# Minibinder variants against a Pedobacter cAMP-binding domain

The target is the cAMP-binding domain of CRP or a regulatory subunit of cAMP-dependent protein kinases, from Pedobacter.

Target sequence: MESEHFLNSLAGANKPSNELRIQFYKMVEKKVHPKHETILNTGQVSNHIWFLAQGFVMAYIEKDEKKIPYQFWNENEIIVPVNSFFKQLPADGCIEVLEKSTLIAISFTNFSKLTEVFPECNIFLCNLLQNLHYETEKRVLNLTSIDPGERYTLLLKESSFIIRKASVEMIAAYLGVSRKTLNRIRAKKN

Starting binder: GISKRMKRKVLRARRRFRRALAAHLATDDEEILERRIQEIFDALAVFLDVLNEAYIEEEERRRQ

Structure prediction before any mutation:
């Protein structure tokens, strides 16, 4: 079931052929990760992309022992460490599960094999690119807005799951403000 | 916030990525599509590197 959701997320509105589905199920692995487990460390090459079937996941850069979050994933989203996975280069950041999470993984080797064998898999790359475009647009807006209240309003509009699921500390770090400033902003909303 | 220089760098990388993506959507030639996909991922990789650089700059400026 979770593997079917992963495949459907990759395929979008298109229906995968039965042969593709059979091969896909043989090529993915399900794993349950405990809270706070790191699935990719800075400097590691990511050999996988993941579907988040259940849980909550964060990417961050570590600087002077402080975690600087730059992306979160909710359930039913695909986690792609782009530079590391597609270019097979060392990761620039860490990926950590923030609560007990079920991930469905496909390796670089298996993903490449699927795209070589099944021409219909070209849609997977298109759908991944569209998702990545949406994610990068959110990151640009977060970085280029100078008003912390505006950053919070944008977060409410585009990624409300972060406000519901992340700690105050993580939200403040993501928005680039102190916890005190975040509490003041939240008191003014609604 | 980030410096004006970093903001321009972010927006330049964004434009390159968006341009590559738009060119991909405009074509239906199979050979061109494969080349365009590689170009899109190359532009995206640069864009993500610049975004990470910007996050680090923002944090450093806040700590000063």
């Amino acid at each position: 079931m979770e593997s079917e959701h992963f495949l459907n997320s990759l395929a979008g509105a298109n229906k995968p052929s039965n042969e593709l589905r059979i091969q896909f199920y043989k090529m993915v692995e399900k794993k349950v990760h405990p809270k706070h487990e790191t699935i990719l460390n800075t400097g590691q090459v990511s050999n996988h992309i993941w579907f988040l079937a259940q849980g909550f996941v964060m990417a961050y850069i570590e600087k002077d022992e402080k975690k600087i979050p730059y992306q979160f994933w909710n359930e039913n989203e695909i986690i792609v460490p782009v530079n590391s996975f597609f270019k097979q280069l060392p990761a620039d950041g860490c990926i950590e599960v923030l609560e007990k999470s079920t991930l469905i993984a496909i390796s670089f080797t298996n993903f490449s094999k699927l795209t070589e064998v099944f021409p219909e898999c070209n849609i997977f790359l298109c759908n991944l690119l569209q998702n990545l475009h949406y994610e990068t647009e959110k990151r640009v807006l977060n970085l280029t807005s100078i008003d912390p209240g505006e950053r919070y309003t944008l977060l409410l509009k585009e990624s409300s799951f972060i406000i519901r699921k992340a700690s105050v500390e993580m939200i403040a770090a993501y928005l680039g403000v102190s916890r005190k400033t975040l509490n003041r902003i939240r008191a003014k909303k609604n | 916030g980030i410096s004006k220089r970093m903001k321009r760098k972010v927006l330049r990388a964004r434009r390159r990525f968006r341009r590559a993506l738009a060119a991909h959507l405009a074509t239906d030639d199979e050979e061109i599509l494969e080349r365009r996909i590689q170009e899109i991922f190359d532009a995206l990789a640069v864009f993500l590197d610049v975004l990470n650089e910007a996050y680090i700059e923002e944090e450093e400026r806040r700590r000063q």

All structures and binding effects described here come from computation, not experiment.

## 1. E58→R

In the starting binder, the first parent, E58 on helix 2 forms a salt bridge with target R151. With arginine there, predicted affinity rises sharply, and this design becomes the parent. R58 hydrogen-bonds to the backbone of target N142, Y174 and L175 and rests against L143, L175 and G176. These contacts probably outweigh the cost of placing a positive charge near R151.

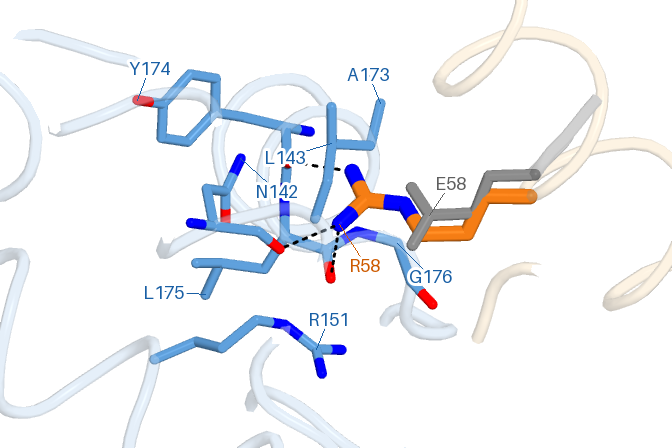
E58→R near target N142, R151, Y174 and L175, with the old side chain gray, the new one orange and target residues blue. Throughout, dashed lines are the polar contacts of just the one model drawn; the discussion ignores those that don't recur across predictions.

## 2. F47→H

The parent's F47 lies against target T136 and V140. Histidine leaves predicted affinity about the same and is not adopted. It keeps only the T136 contact, but binder L51 now reaches V140, which may compensate.

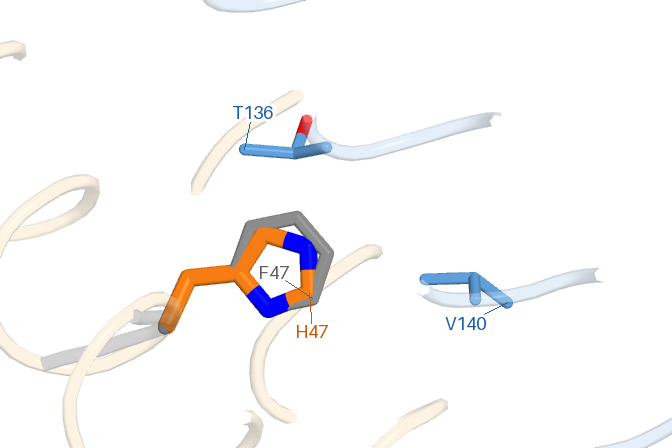
F47→H beside target T136 and V140.

## 3. F41→L/L48→P

Binder F41 meets a hydrophobic patch of target V82, F86, L125 and L129, and binder L48 also touches V82. The double mutant is expected to be a much weaker binder and is dropped. It cannot be placed reliably on the target. Proline in the middle of helix 2 plausibly distorts the binding face, although the two mutations are not separated.

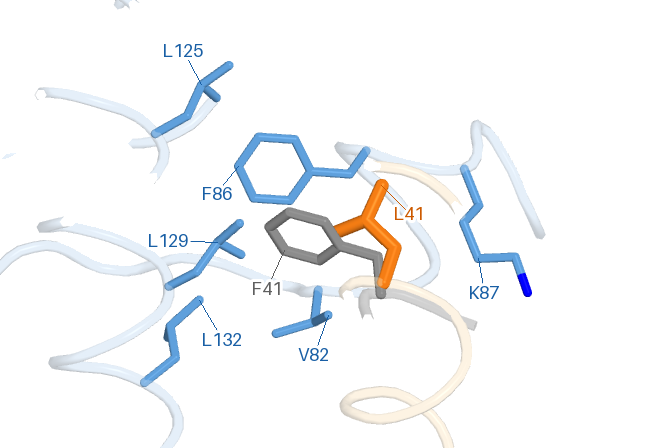
F41→L among target V82, F86, L125 and L129.

## 4. A45→S

A45, on binder helix 2, only grazes target N83 and K87. Predicted affinity holds steady with serine, so the parent stays. The hydroxyl hydrogen-bonds to N83, perhaps gaining little over its bonds to water.

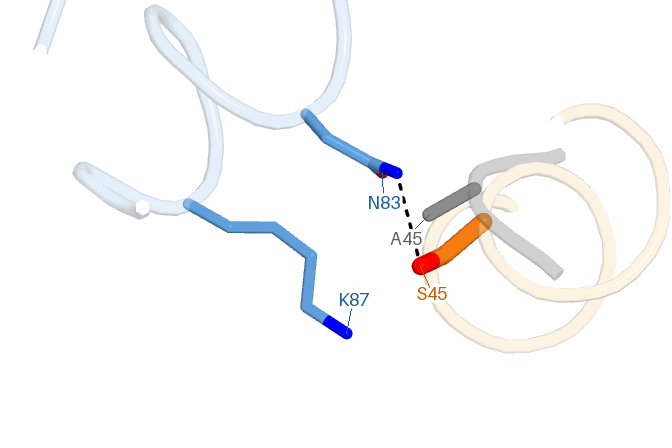
A45→S next to target N83 and K87.

## 5. D49→N

Binder D49 hydrogen-bonds to target N83 while sitting near the negatively charged D92. Neutralizing it makes no appreciable difference to predicted affinity, and aspartate remains. N49 has no lasting contact with the target, so the lost bond may offset the relief from repulsion.

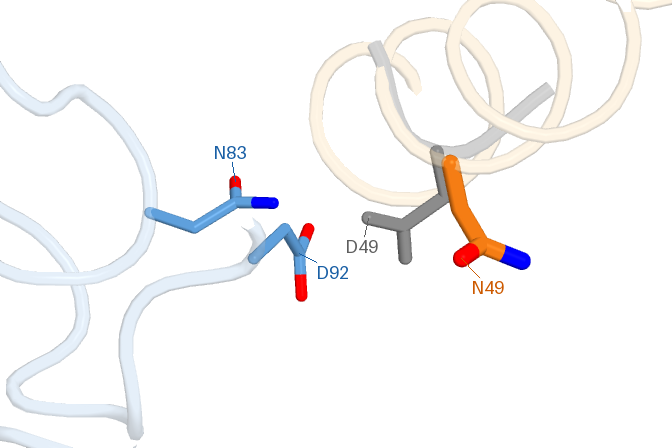
D49→N with target N83 and D92.

## 6. N52→K

The parent's N52 touches I61 on a target strand. The lysine design is expected to bind about equally well and is not kept. K52 retains I61 and reaches target D92, bonding to its backbone, while binder D49 loses its bond to target N83. The exchange appears to be even.

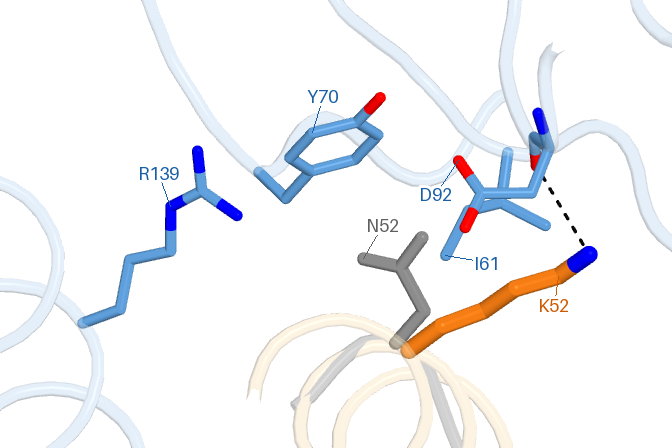
N52→K near target I61, Y70, D92 and R139.

## 7. L51→Q/N52→L

On helix 2, L51 lies against target T136 and R139, and its neighbor N52 against target I61. Predicted affinity falls steeply when both change, and the pair is discarded. No dependable binding arrangement emerges. Burying a polar amide in place of L51 could be costly, but the leucine at 52 may also contribute.

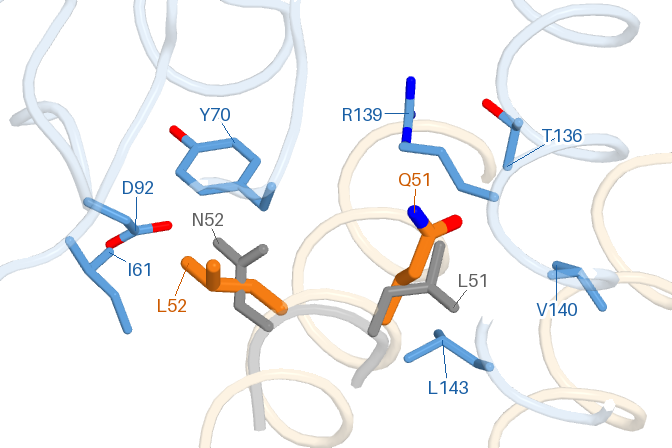
L51→Q/N52→L with target I61, T136 and R139.

## 8. F41→P

Proline replaces the binder ring that contacts target V82, F86, L125 and L129. Predicted affinity is essentially unchanged, and the parent stands. P41 merely brushes target K87, and binder Y55 loses its hydrogen bond to target N142. The contacts do not explain this tolerance, which does suggest that L48→P is the more damaging mutation in design 3.

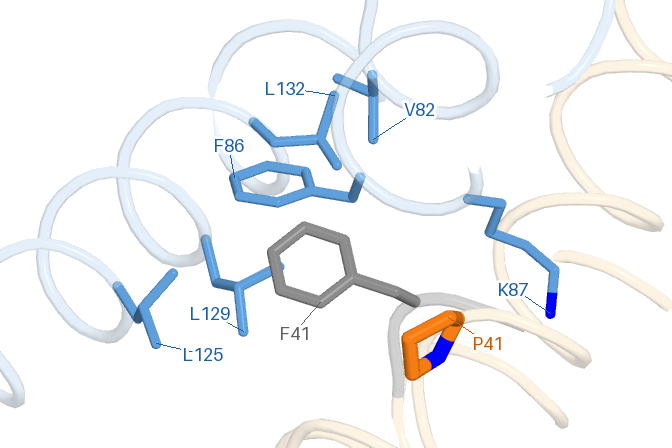
F41→P facing target V82, F86, K87, L125 and L129.

## 9. A45→H

This design puts a larger side chain where binder A45 skims target N83 and K87. It is expected to be neither a stronger nor a weaker binder, and alanine stays. H45 leans on N83 and hydrogen-bonds to it. Losses elsewhere may cancel this, as binder F41, D49 and Y55 give up interactions with target V82, N83 and N142, respectively.

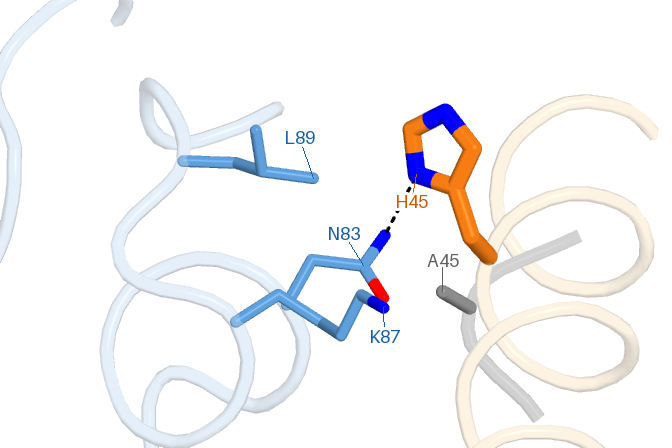
A45→H beside target N83, K87 and L89.

## 10. D42→G

D42 on binder helix 2 forms a salt bridge with target K87. Removing the side chain has little effect on predicted affinity, and the mutation is not retained. G42 makes no persistent target contact, while binder E60 settles against target K63. The bridge seems to contribute little, as is common for ion pairs exposed to water.

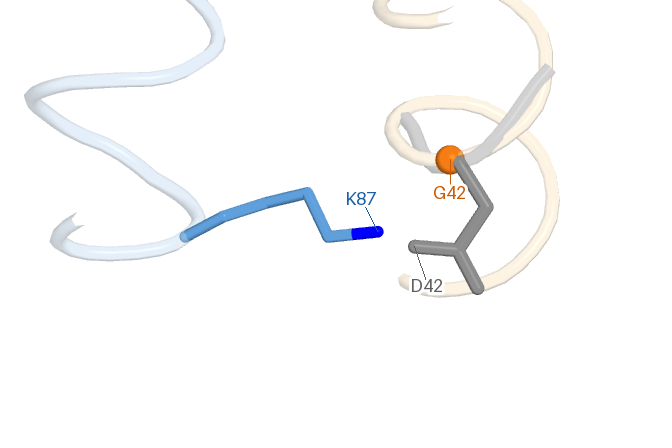
D42→G opposite target K87.

## 11. I2→Q/R62→V

I2, in the binder's N-terminal loop, touches target L143, while R62, late in helix 2, touches target V177 and lies near the positive K66. A far weaker binder is expected from this pair, which is set aside. The modelled complex is too uncertain to assign contacts. Losing hydrophobic cover of L143 or introducing valine, a poor helix former, could each be responsible.

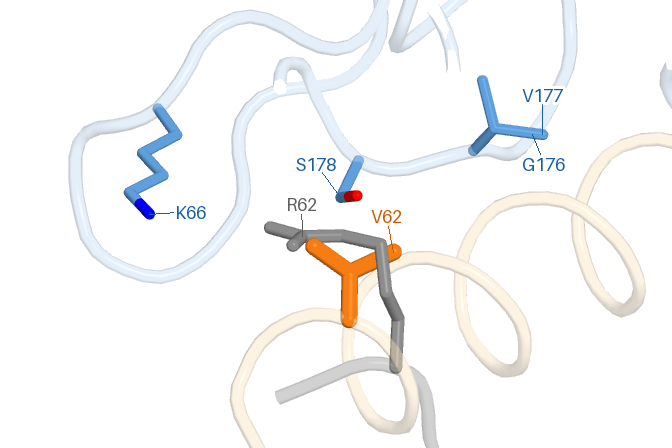
R62→V near target K66, G176 and V177.

## 12. F41→V/I56→F

Binder F41 covers the patch around target F86, and binder I56 contacts target I61 and K63. Predicted affinity stays level, leaving the parent in place. V41 touches target F86 and K87, and F56 keeps both partners of the isoleucine. New contacts with target K63 and D64 may balance those lost elsewhere at N83, I61 and I68.

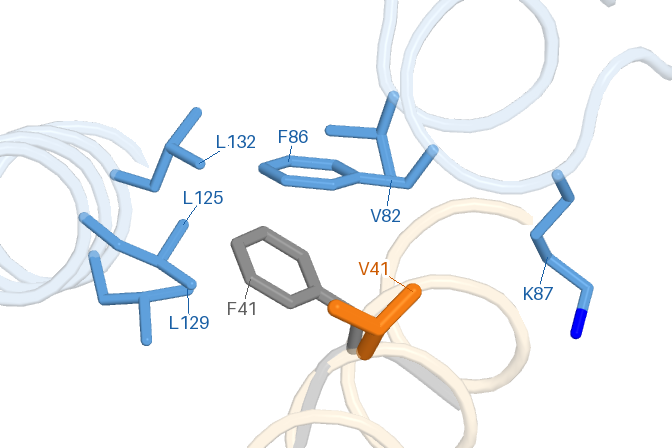
F41→V among target V82, F86, K87, L125 and L129.

## 13. R58→L/R62→Q

The parent's R58 bonds to the backbone of target N142, Y174 and L175, and its R62 touches target V177. When both arginines are replaced, predicted affinity falls, so the parent is kept. L58 still contacts target L143 and G176, and Q62 meets G176 and V177. Leucine's side chain cannot donate hydrogen bonds, a likely cause that agrees with design 1, though R62→Q may share responsibility.

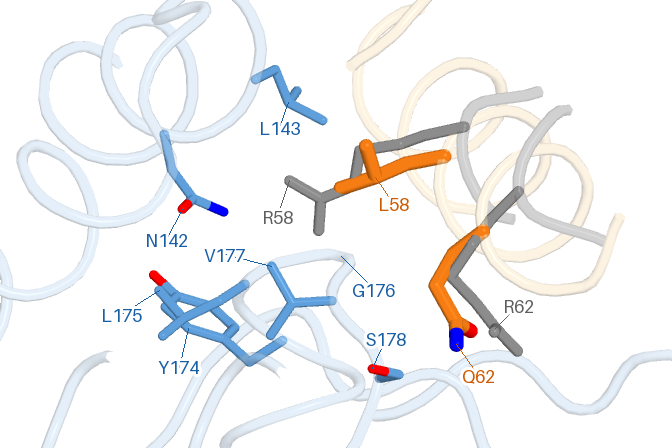
R58→L/R62→Q with target N142, L143 and Y174 through S178.

## 14. H24→L/Y55→E

H24 on binder helix 1 lightly contacts target C126. Y55 on helix 2 lies against target I68, Y70, R139 and L143 and hydrogen-bonds to N142. This design is expected to be a stronger binder, and both mutations pass into the parent.

E55 forms a salt bridge with target R139 and touches I61, Y70 and L143, while binder N52 gains a hydrogen bond to R139. L24 only just reaches target L129. Binder D49 loses its bond to target N83, and R58 sits less closely against target L175. Either charge pairing at 55 or a more hydrophobic residue at 24 could account for the gain.

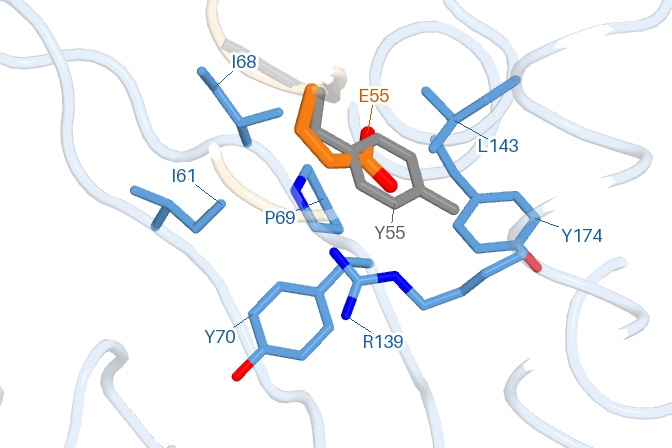
Y55→E surrounded by target I61, I68, Y70, R139 and L143.

## 15. I56→E

Binder I56 contacts target I61 and K63. Glutamate produces no clear shift in predicted affinity and is not carried forward. E56 keeps I61 but forms no salt bridge with K63, suggesting that this position depends little on either hydrophobicity or charge.

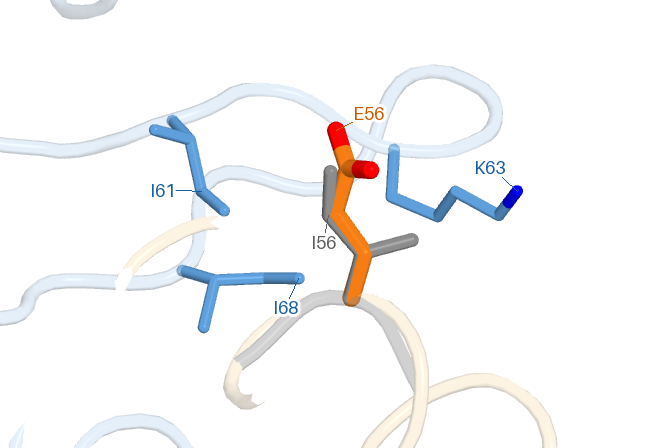
I56→E beside target I61, K63 and I68.

## 16. I40→A

I40 on binder helix 2 rests against target L129. Predicted affinity rises with alanine, making this design the parent. A40 still touches L129, and helix 1 gains contacts: binder F17 with target L129, L24 with target C126, and L25 with target Q130. Binder F41 loses target K87. The smaller side chain probably lets helix 1 settle closer to the target helix.

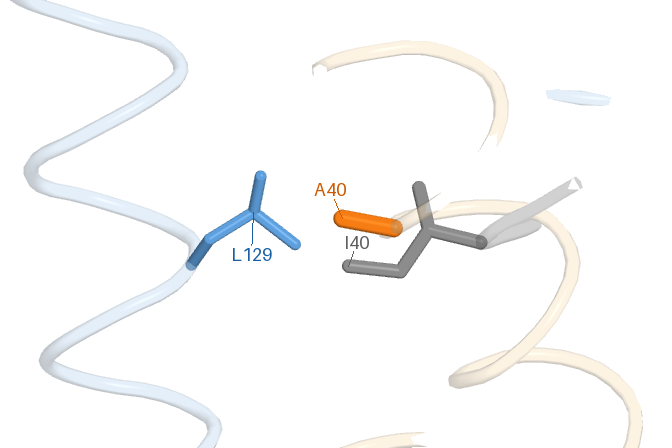
I40→A against target L129.

## 17. E60→A

The parent's E60 lies along target K63 and forms a salt bridge with it. The alanine design is expected to bind much like the parent and is not taken up. A60 has no stable target contact, so this ion pair also appears dispensable.

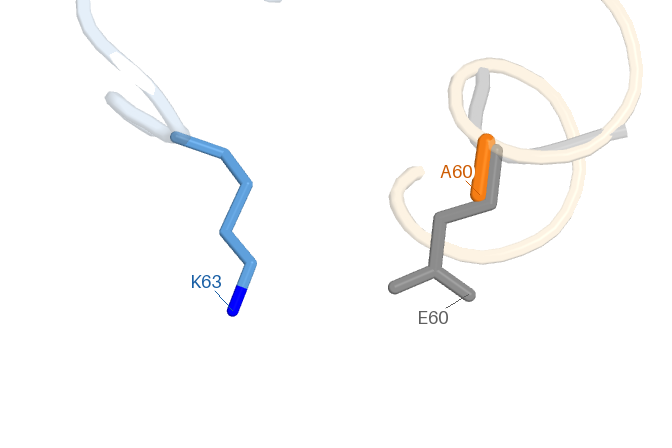
E60→A opposite target K63.

## 18. A45→S/E55→Y

Binder A45 makes a backbone hydrogen bond to target N83, and binder E55 pairs with target R139. With serine added and tyrosine restored, predicted affinity scarcely moves, and the parent is unchanged. S45 bonds to target N83 and K87. Y55 regains target I68 and its bond to N142, while binder N52 loses its bond to R139. Since A45→S alone is neutral in an earlier parent, tyrosine and glutamate may serve comparably at 55. That hints at a role for H24→L in design 14, although it is never tested alone.

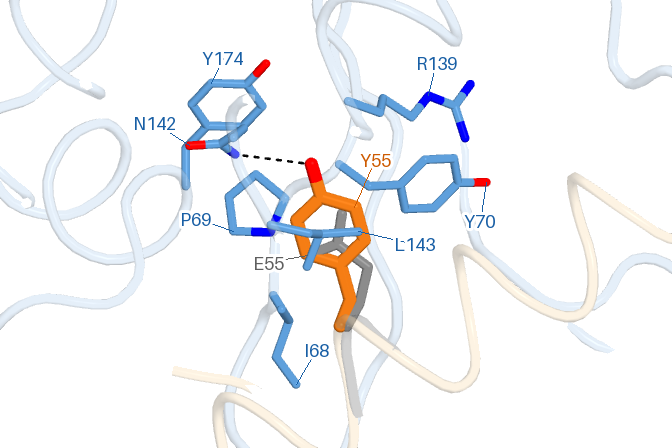
E55→Y among target I68, Y70, R139, N142 and L143.

## Final design and target preferences

The best design is number 16, which carries H24→L/I40→A/Y55→E/E58→R. It is expected to be a much stronger binder than the start, and its interface is predicted with confidence.

Final sequence: GISKRMKRKVLRARRRFRRALAALLATDDEEILERRIQEAFDALAVFLDVLNEAEIEREERRRQ

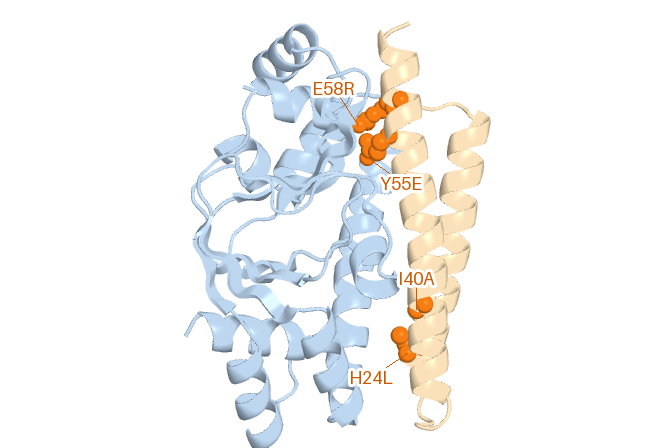
The final complex, with the target pale blue, the binder pale orange and the side chains that differ from the start as orange spheres.

The predictions most clearly favor arginine at binder position 58, where it can donate hydrogen bonds to the target backbone at N142, Y174 and L175. They also favor a small residue at 40, with helix 1 residues F17, L24 and L25 lying along target C126 to H133. Position 55 accepts glutamate or tyrosine against target R139.

The modelled hydrophobic face includes binder L44 and L48 at target V82, binder L51 at target T136, and binder I2 at target L143. Proline at 48, Q51 with L52, and Q2 with V62 are best avoided, as is replacing both R58 and R62, though all of this evidence comes from double mutants. Positions 41, 47 and 56 tolerate some variation, and adjusting polar contacts at 42, 45, 49 or 60 brings no predicted benefit.